A binder for this site has to cover exposed aliphatic and aromatic side chains while also satisfying the charges and free backbone groups scattered around them. Covering nonpolar surface is usually favorable, but a polar group that loses its water needs a new partner. The target is the CST complex subunit Ten1 from Dothideomycetes incertae sedis, and the binder is a 92-residue miniprotein.

Target sequence: MSTPIPSKLIFLSDLPTHKARDKVRFLACVETYDPVLGLLHCTHAYPRASTPVIAHIQVNLVLESLTHALLQTGAWLNVIGYVAERPPGRNPYGGVRATRLPGARSVFVQAVVVWEAGEVAVAQYERALEGRKACAI

Starting binder: MSKKEAEEIIDEVIVDYEADDELEGKKANKGRWLKALKRFVRHLITNLPKQTNPSEEKKKKYKELKEKVKKAKNPKELKKIVDEFLKILESQ

A model of the two together, with the target as the first chain:
Amino acid sequence: MSTPIPSKLIFLSDLPTHKARDKVRFLACVETYDPVLGLLHCTHAYPRASTPVIAHIQVNLVLESLTHALLQTGAWLNVIGYVAERPPGRNPYGGVRATRLPGARSVFVQAVVVWEAGEVAVAQYERALEGRKACAI
Amino acid sequence: MSKKEAEEIIDEVIVDYEADDELEGKKANKGRWLKALKRFVRHLITNLPKQTNPSEEKKKKYKELKEKVKKAKNPKELKKIVDEFLKILESQ
Repeated sequence: MSTPIPSKLIFLSDLPTHKARDKVRFLACVETYDPVLGLLHCTHAYPRASTPVIAHIQVNLVLESLTHALLQTGAWLNVIGYVAERPPGRNPYGGVRATRLPGARSVFVQAVVVWEAGEVAVAQYERALEGRKACAI
Repeated sequence: MSKKEAEEIIDEVIVDYEADDELEGKKANKGRWLKALKRFVRHLITNLPKQTNPSEEKKKKYKELKEKVKKAKNPKELKKIVDEFLKILESQ
């Protein structure tokens, strides 16, 4: 019998280092919403030198939490979820153009909780999380 | 989503809530998080029974549980509601 553990708080750009079924928490900025595929396409370009990453967030379990405001390009939200395998078949990028994010890596996340970040000071968040990661080495 | 998966998700989210570092203002973030957790619980109570063709008595109980979700003040209260829901979901 295993005891539940907290999700790992990471930068979105860290997602490619995680494996399927890893439980993660991250701050994300909405690029676009694809209602046909049930995906929010999100980014957070930090650290600045990192390879760009698109998080394709599966929202089927959190539809009641998706307000009109959270679906807008530029909205910030908190995500708790599990790293998922890429679904077969359809184009996973939706409305995100390659020219916006050249060379970006795609990671799928099954969201289980999302909530608005409110008036988050993104730079302050970035410094705090960076410091936390440095101490956890 | 199965009953077991729902129970596991709730338990894990509660652990996250209690372990949360205060990266974004303490009270406002916890309030928004609790609200999102309530929405997830309402989603479960609404959608899991659809596959079970519930009796009118069960439907009434589910409606009462949704009202309790509105009043819950913390994740522990939500966990109790989820536990009661899952018992009813499995009952005859």

Every structure here is predicted, and every verdict comes from scoring a modelled interface, not from a measurement. At each step, a script mutates the running best binder, which is at first the starting design. That design has no reliable predicted placement on Ten1.

## Step 1: H43Y

H43Y leaves the design level with the start by the score. Tyrosine offers a larger aromatic surface on the binder's second helix, but neither version settles convincingly on the target, so there are no contacts to compare. H43 stays.

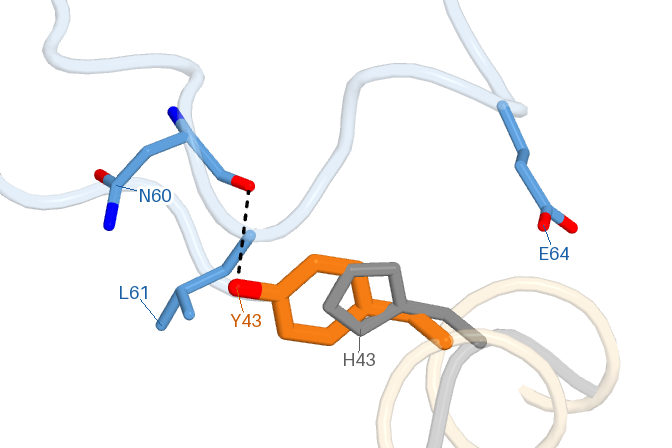
H43Y near target N60, L61 and E64, with the old side chain in gray, the new one in orange and target residues in blue. Throughout, dashed lines are the polar contacts of just the one model drawn; some don't hold up in repeat predictions, and the text doesn't count them.

## Step 2: D21R/R32H

The pair D21R/R32H is inferior by the score. It reverses a charge in the loop between the binder's first two helices and takes an arginine out of helix 2. With the placement still uncertain, contacts cannot explain the decline, and the start remains the running best.

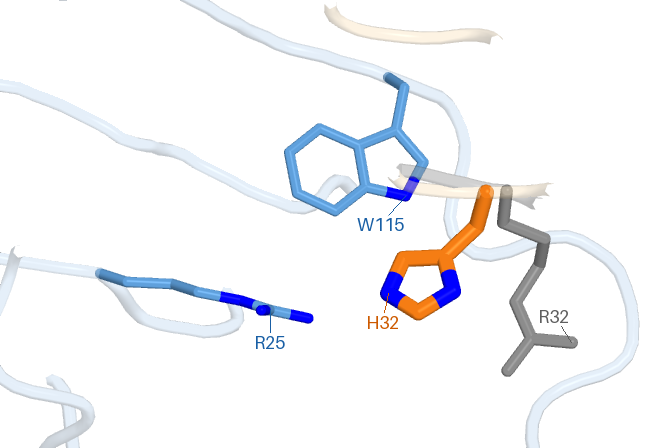
R32H beside target R25 and W115, with the old binder laid onto the new pose.

## Step 3: L23P/E24V

With L23P/E24V, the design is far superior by the score and becomes the running best. The binder now takes a definite position, with its loop residue P23 against target L9 and Y125, and its V24 against target Q124 and Y125.

Proline restricts the backbone, and valine replaces a charge with a compact hydrocarbon. Together they may shape the loop to fit this largely nonpolar patch, though the step does not separate their contributions.

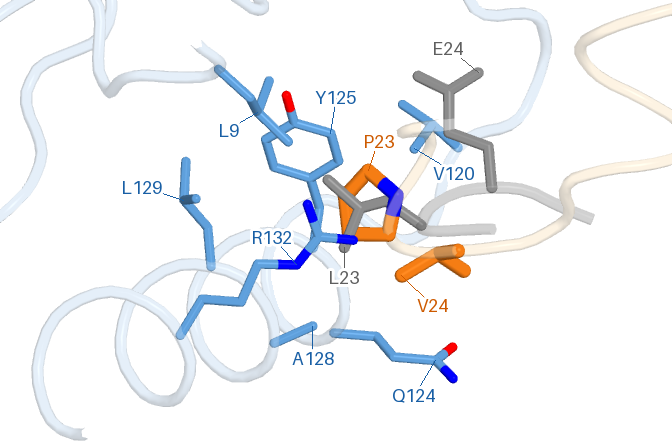
L23P/E24V among target residues including L9, Q124, Y125 and R132.

## Step 4: W33Y/H43Y/L44V

W33Y/H43Y/L44V, all in helix 2, proves inferior by the score and is dropped. Binder Y33 meets target I80 and W115 as the tryptophan did, Y43 lies against target L61 where the histidine met E64, and position 44 has no consistent partner on Ten1.

Helix 1 shifts its contacts too: binder I9 trades target L61 for Y82, and binder D16 leaves target I80. That rearrangement may be the cost, but no single mutation can be blamed.

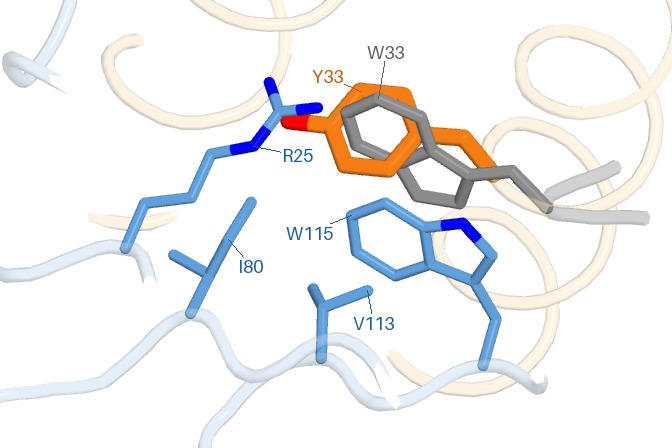
W33Y with target R25, I80, V113 and W115.

## Step 5: D11E

D11E makes no appreciable difference by the score. Both acids only graze target P4 from helix 1, so an extra methylene with the same charge seems to have little to act on. The running best keeps D11.

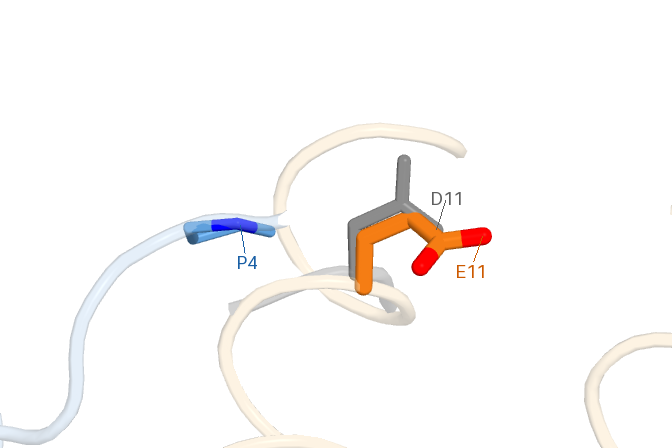
D11E next to target P4.

## Step 6: V15A/D21V/R39K

By the score, V15A/D21V/R39K is inferior. In helix 1, the smaller A15 keeps target P4 and P6 but loses I5. In the loop, V21 retains a backbone hydrogen bond to target R132 but gives up aspartate's salt bridge to it and the contact with target L9.

On helix 2, binder R39 had reached target S65, T67 and E116, whereas lysine turns to target E64. Lost packing and lost charge pairs are both plausible causes, and none of the mutations is kept.

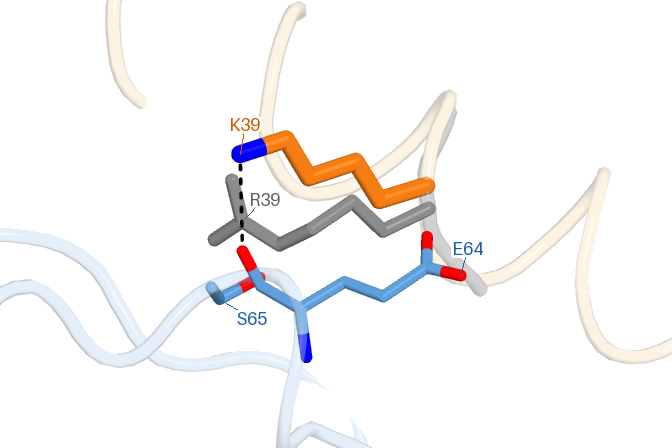
R39K near target E64 and S65, with the old binder superimposed on the new pose.

## Step 7: V24T

V24T alone is far inferior by the score. Threonine has nearly valine's shape and still rests on target Q124 and Y125, but it puts a hydroxyl in place of a methyl. That polar group probably sheds water without adequate compensation. Nearby, binder D21 also slips off target L9. Valine stays.

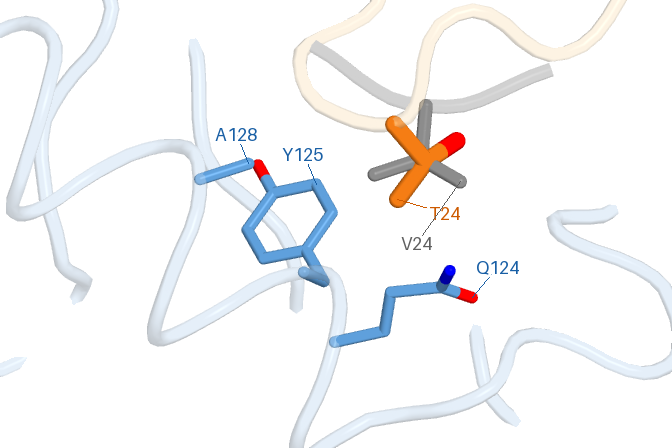
V24T against target Q124, Y125 and A128.

## Step 8: E5D

E5D comes out about even by the score. The shorter acid in helix 1 sits against target L61, which glutamate only brushed. Binder E22 gains a backbone hydrogen bond to target R132, while binder K26 brings a like charge near that arginine. These effects may offset each other, and E5 is retained.

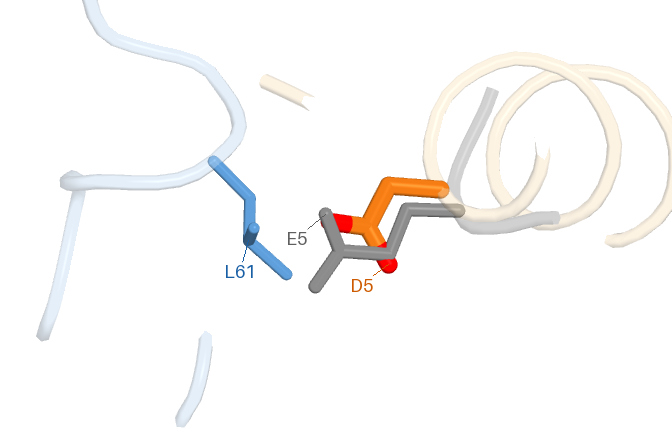
E5D beside target L61.

## Step 9: D11N/V13A/W33Y

The combination D11N/V13A/W33Y is superior by the score and is carried forward. Binder N11 remains at the fringe of target P4. Shrinking binder residue 13 largely withdraws it from target V113, while Y33 adds V113 to the target I80 and W115 contacts that tryptophan made.

The two helices may share this nonpolar strand surface more comfortably now. W33Y was also in the inferior design of step 4, however, so tyrosine cannot be credited on its own.

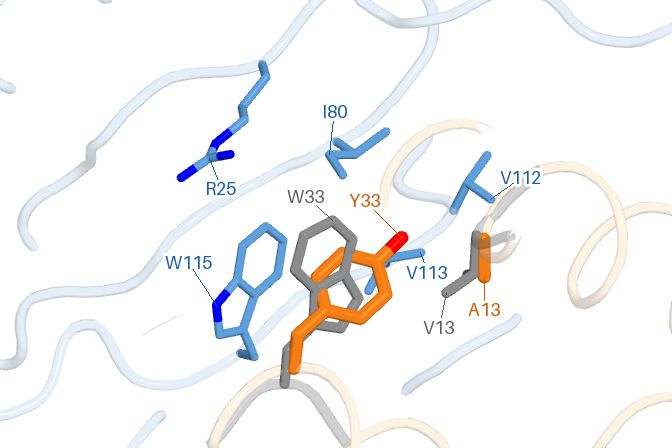
W33Y and V13A over target residues including I80, V112, V113 and W115.

## Step 10: R39I

R39I gives a design that is inferior by the score. The binder's arginine hydrogen-bonds to the backbone of target S65, lies along S65 and T67, and forms a salt bridge with target E116. Isoleucine merely skims target E64. This polar edge appears to suit a long hydrogen-bond donor, and R39 stays.

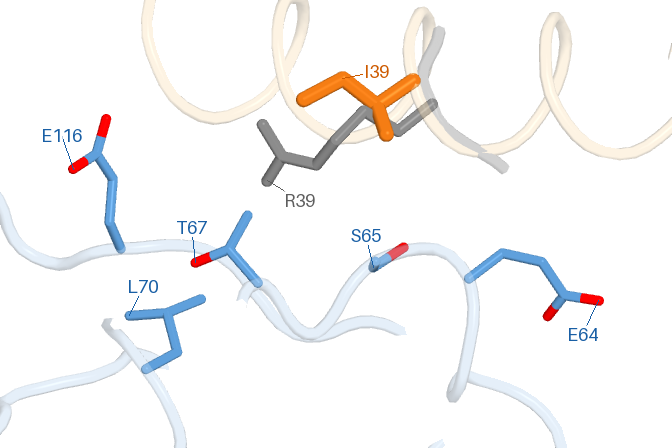
R39I with target residues including E64, S65, T67 and E116.

## Step 11: I14V

I14V is superior by the score and joins the running best. Neither side chain makes lasting contact with Ten1, so the interface does not explain the gain. A subtle change in how helix 1 sits within the binder is one possibility.

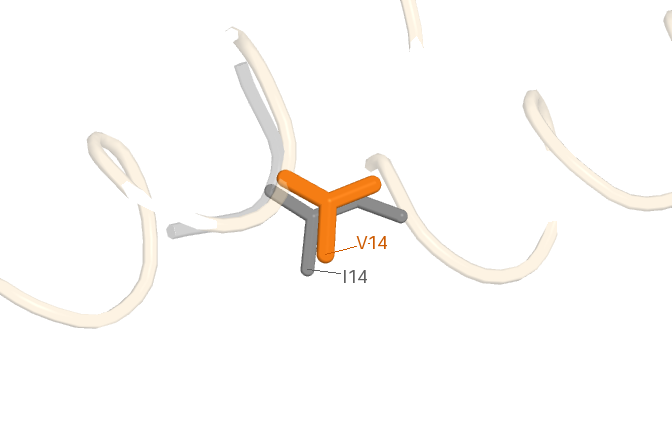
I14V, with no target residue near enough to be drawn.

## Step 12: D16H/D21W/Y33T

After D16H/D21W/Y33T, the design is far inferior by the score, and its position on the target becomes uncertain. Binder D16 had hydrogen-bonded to target S7 and paired with target K23, binder D21 had paired with target R132, and binder Y33 had covered target V113 and W115.

Removing both acids and the tyrosine ring probably undermines helix 1, the loop and helix 2 at once. The set is discarded.

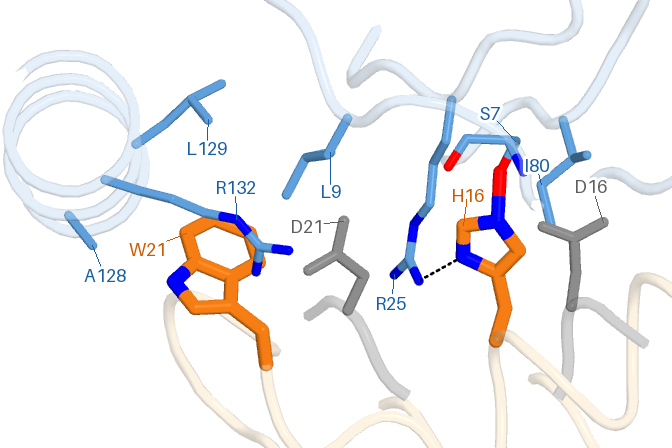
D16H and D21W among target residues including S7, L9, I80 and R132.

## Step 13: E22Q/V24I/R32I

E22Q/V24I/R32I ranks as inferior by the score. In the loop, Q22 turns a salt bridge with target R25 into a hydrogen bond, while I24 reaches target V120 and Y125 as well as Q124. On helix 2, I32 leans on target W115 and E116 but cannot replace arginine's hydrogen bonds to the backbone of target E116 and A117.

The new nonpolar contacts apparently fail to repay the polar losses, and the running best stands.

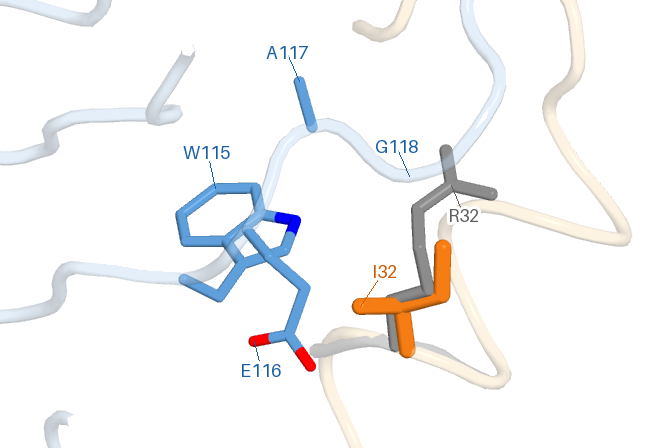
R32I alongside target W115, E116, A117 and G118.

## Step 14: R32K

R32K is far inferior by the score. Lysine preserves the charge and the hydrogen bond to the backbone of target A117, but loses the one to target E116 and the contact with target G118. Charge alone therefore seems insufficient: arginine's flat guanidinium can span neighboring carbonyls more readily than a single amine. R32 is retained.

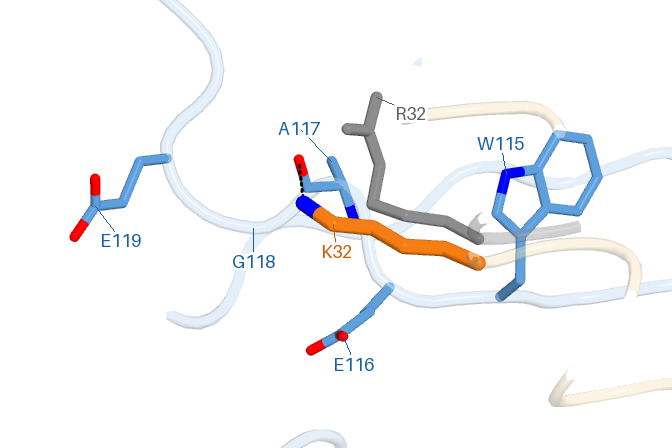
R32K beside the target stretch from W115 to E119.

## Step 15: M1N/E12Q/A13L

The score places M1N/E12Q/A13L as far inferior. At the binder's N terminus, asparagine loses methionine's contact with target L61. Binder Q12 hydrogen-bonds to target K23 and the I5 backbone, but lacks glutamate's salt bridge to K23 and hydrogen bond to target Y82. Binder D16 loses its K23 salt bridge too.

Leaving that lysine without its acidic partners may outweigh the fuller packing of binder L13 on target V112 and V113, or the leucine may itself displace helix 1. None of these mutations is kept.

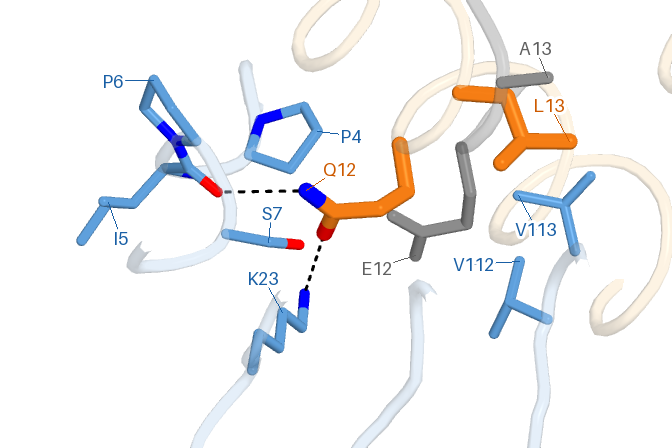
E12Q and A13L near target residues including P4, I5, K23, V112 and V113.

## Step 16: M1K/G31E/L44V

M1K/G31E/L44V yields a new running best, superior by the score. Where methionine rested on target L61, K1 hydrogen-bonds to the backbone of target N60 and L61 and pairs with target E64. Binder I9 also picks up target V62.

Binder positions 31 and 44 have no steady partner on Ten1 before or after. Replacing glycine could stabilize helix 2, but this step cannot show which mutation matters.

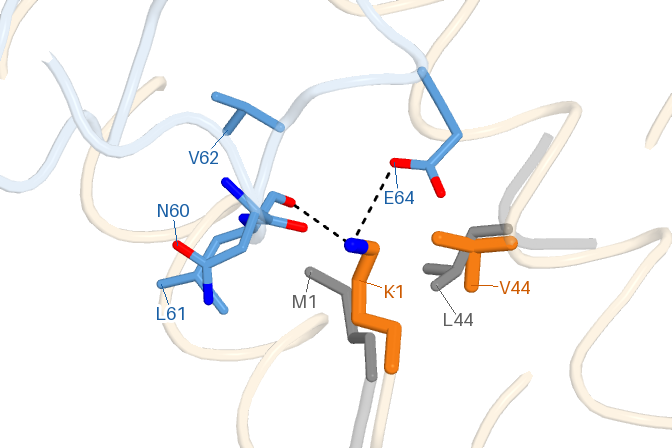
M1K and L44V, shown with target N60, L61, V62 and E64.

## Step 17: A36E

With A36E, the result is far inferior by the score. The alanine on helix 2 sits against target W115. Glutamate keeps that contact and hydrogen-bonds to target S65, but binder R39 loses its hold on S65 and binder I9 leaves target V62. A large, charged side chain seems to crowd a spot suited to a methyl group, so A36 stays.

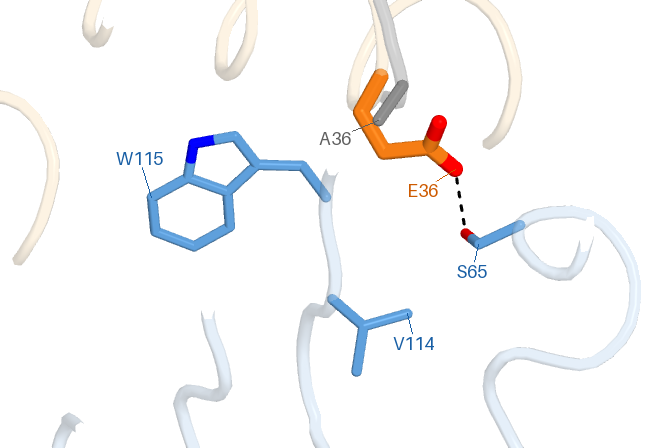
A36E next to target S65, V114 and W115.

## Step 18: K1M

The reversion K1M is roughly tied with the running best by the score, so K1 remains. Methionine returns to target L61, giving up lysine's hydrogen bonds and its salt bridge with target E64. Those polar contacts seem to offer no net advantage, which suggests that the gain in step 16 owes more to G31E, L44V or both.

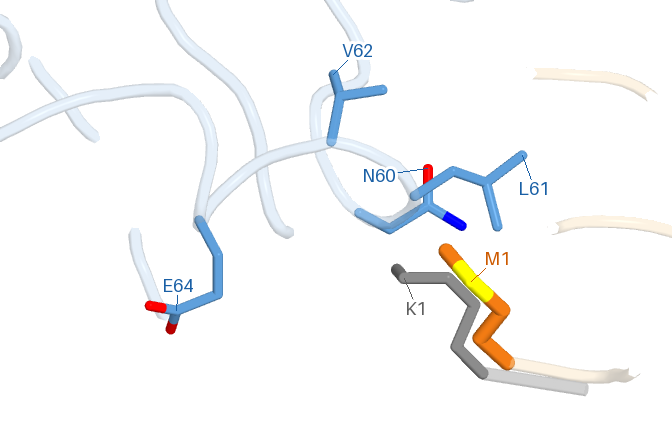
K1M near target N60, L61, V62 and E64.

## What Ten1 wants from a binder

The overall best is the design from step 16, carrying M1K/D11N/V13A/I14V/L23P/E24V/G31E/W33Y/L44V. It is far superior to the start by the score, and its interface is predicted with confidence.

Final binder: KSKKEAEEIINEAVVDYEADDEPVGKKANKERYLKALKRFVRHVITNLPKQTNPSEEKKKKYKELKEKVKKAKNPKELKKIVDEFLKILESQ

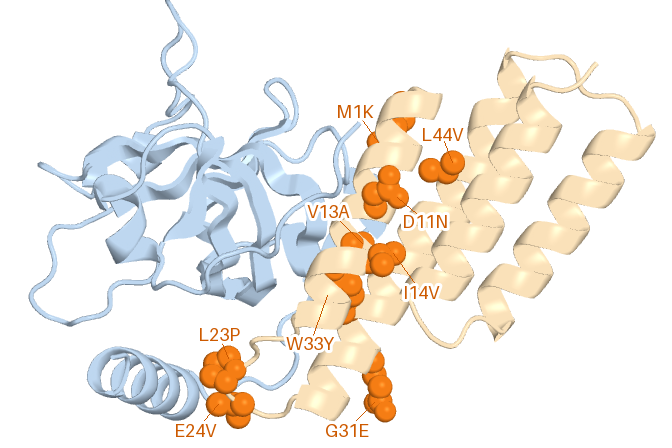
The whole final complex, with the target in pale blue, the binder in pale orange and side chains that differ from the start as orange spheres.

In the binder's loop, the predictions favor proline at 23 and valine at 24, facing the patch formed by target L9, Q124 and Y125. Beside them, acids at binder 21 and 22 pair with target R132 and R25. Helix 1 uses a similar mix: its acidic E12 and D16 surround target K23, while its nonpolar I9 and V15 cover the target surfaces around L61 and P6. These four acids were only changed alongside other residues, so their individual worth is less certain.

On helix 2, the predictions favor an aromatic ring at 33 and a small residue at 36 against target W115. Arginines at 32 and 39 flank them, donating hydrogen bonds to the target backbone at E116 and A117, and at S65. Binder positions 1, 5 and 11 tolerate some variation, and positions off the interface, such as 14, can still improve predicted binding.

The changes to avoid, on this computed evidence, are a polar side chain at binder 24, a bulky acid at 36, replacement of either arginine, and removal of the acids that face Ten1's positive charges. Even substitutions that look conservative, such as V24T and R32K, carry a large predicted cost.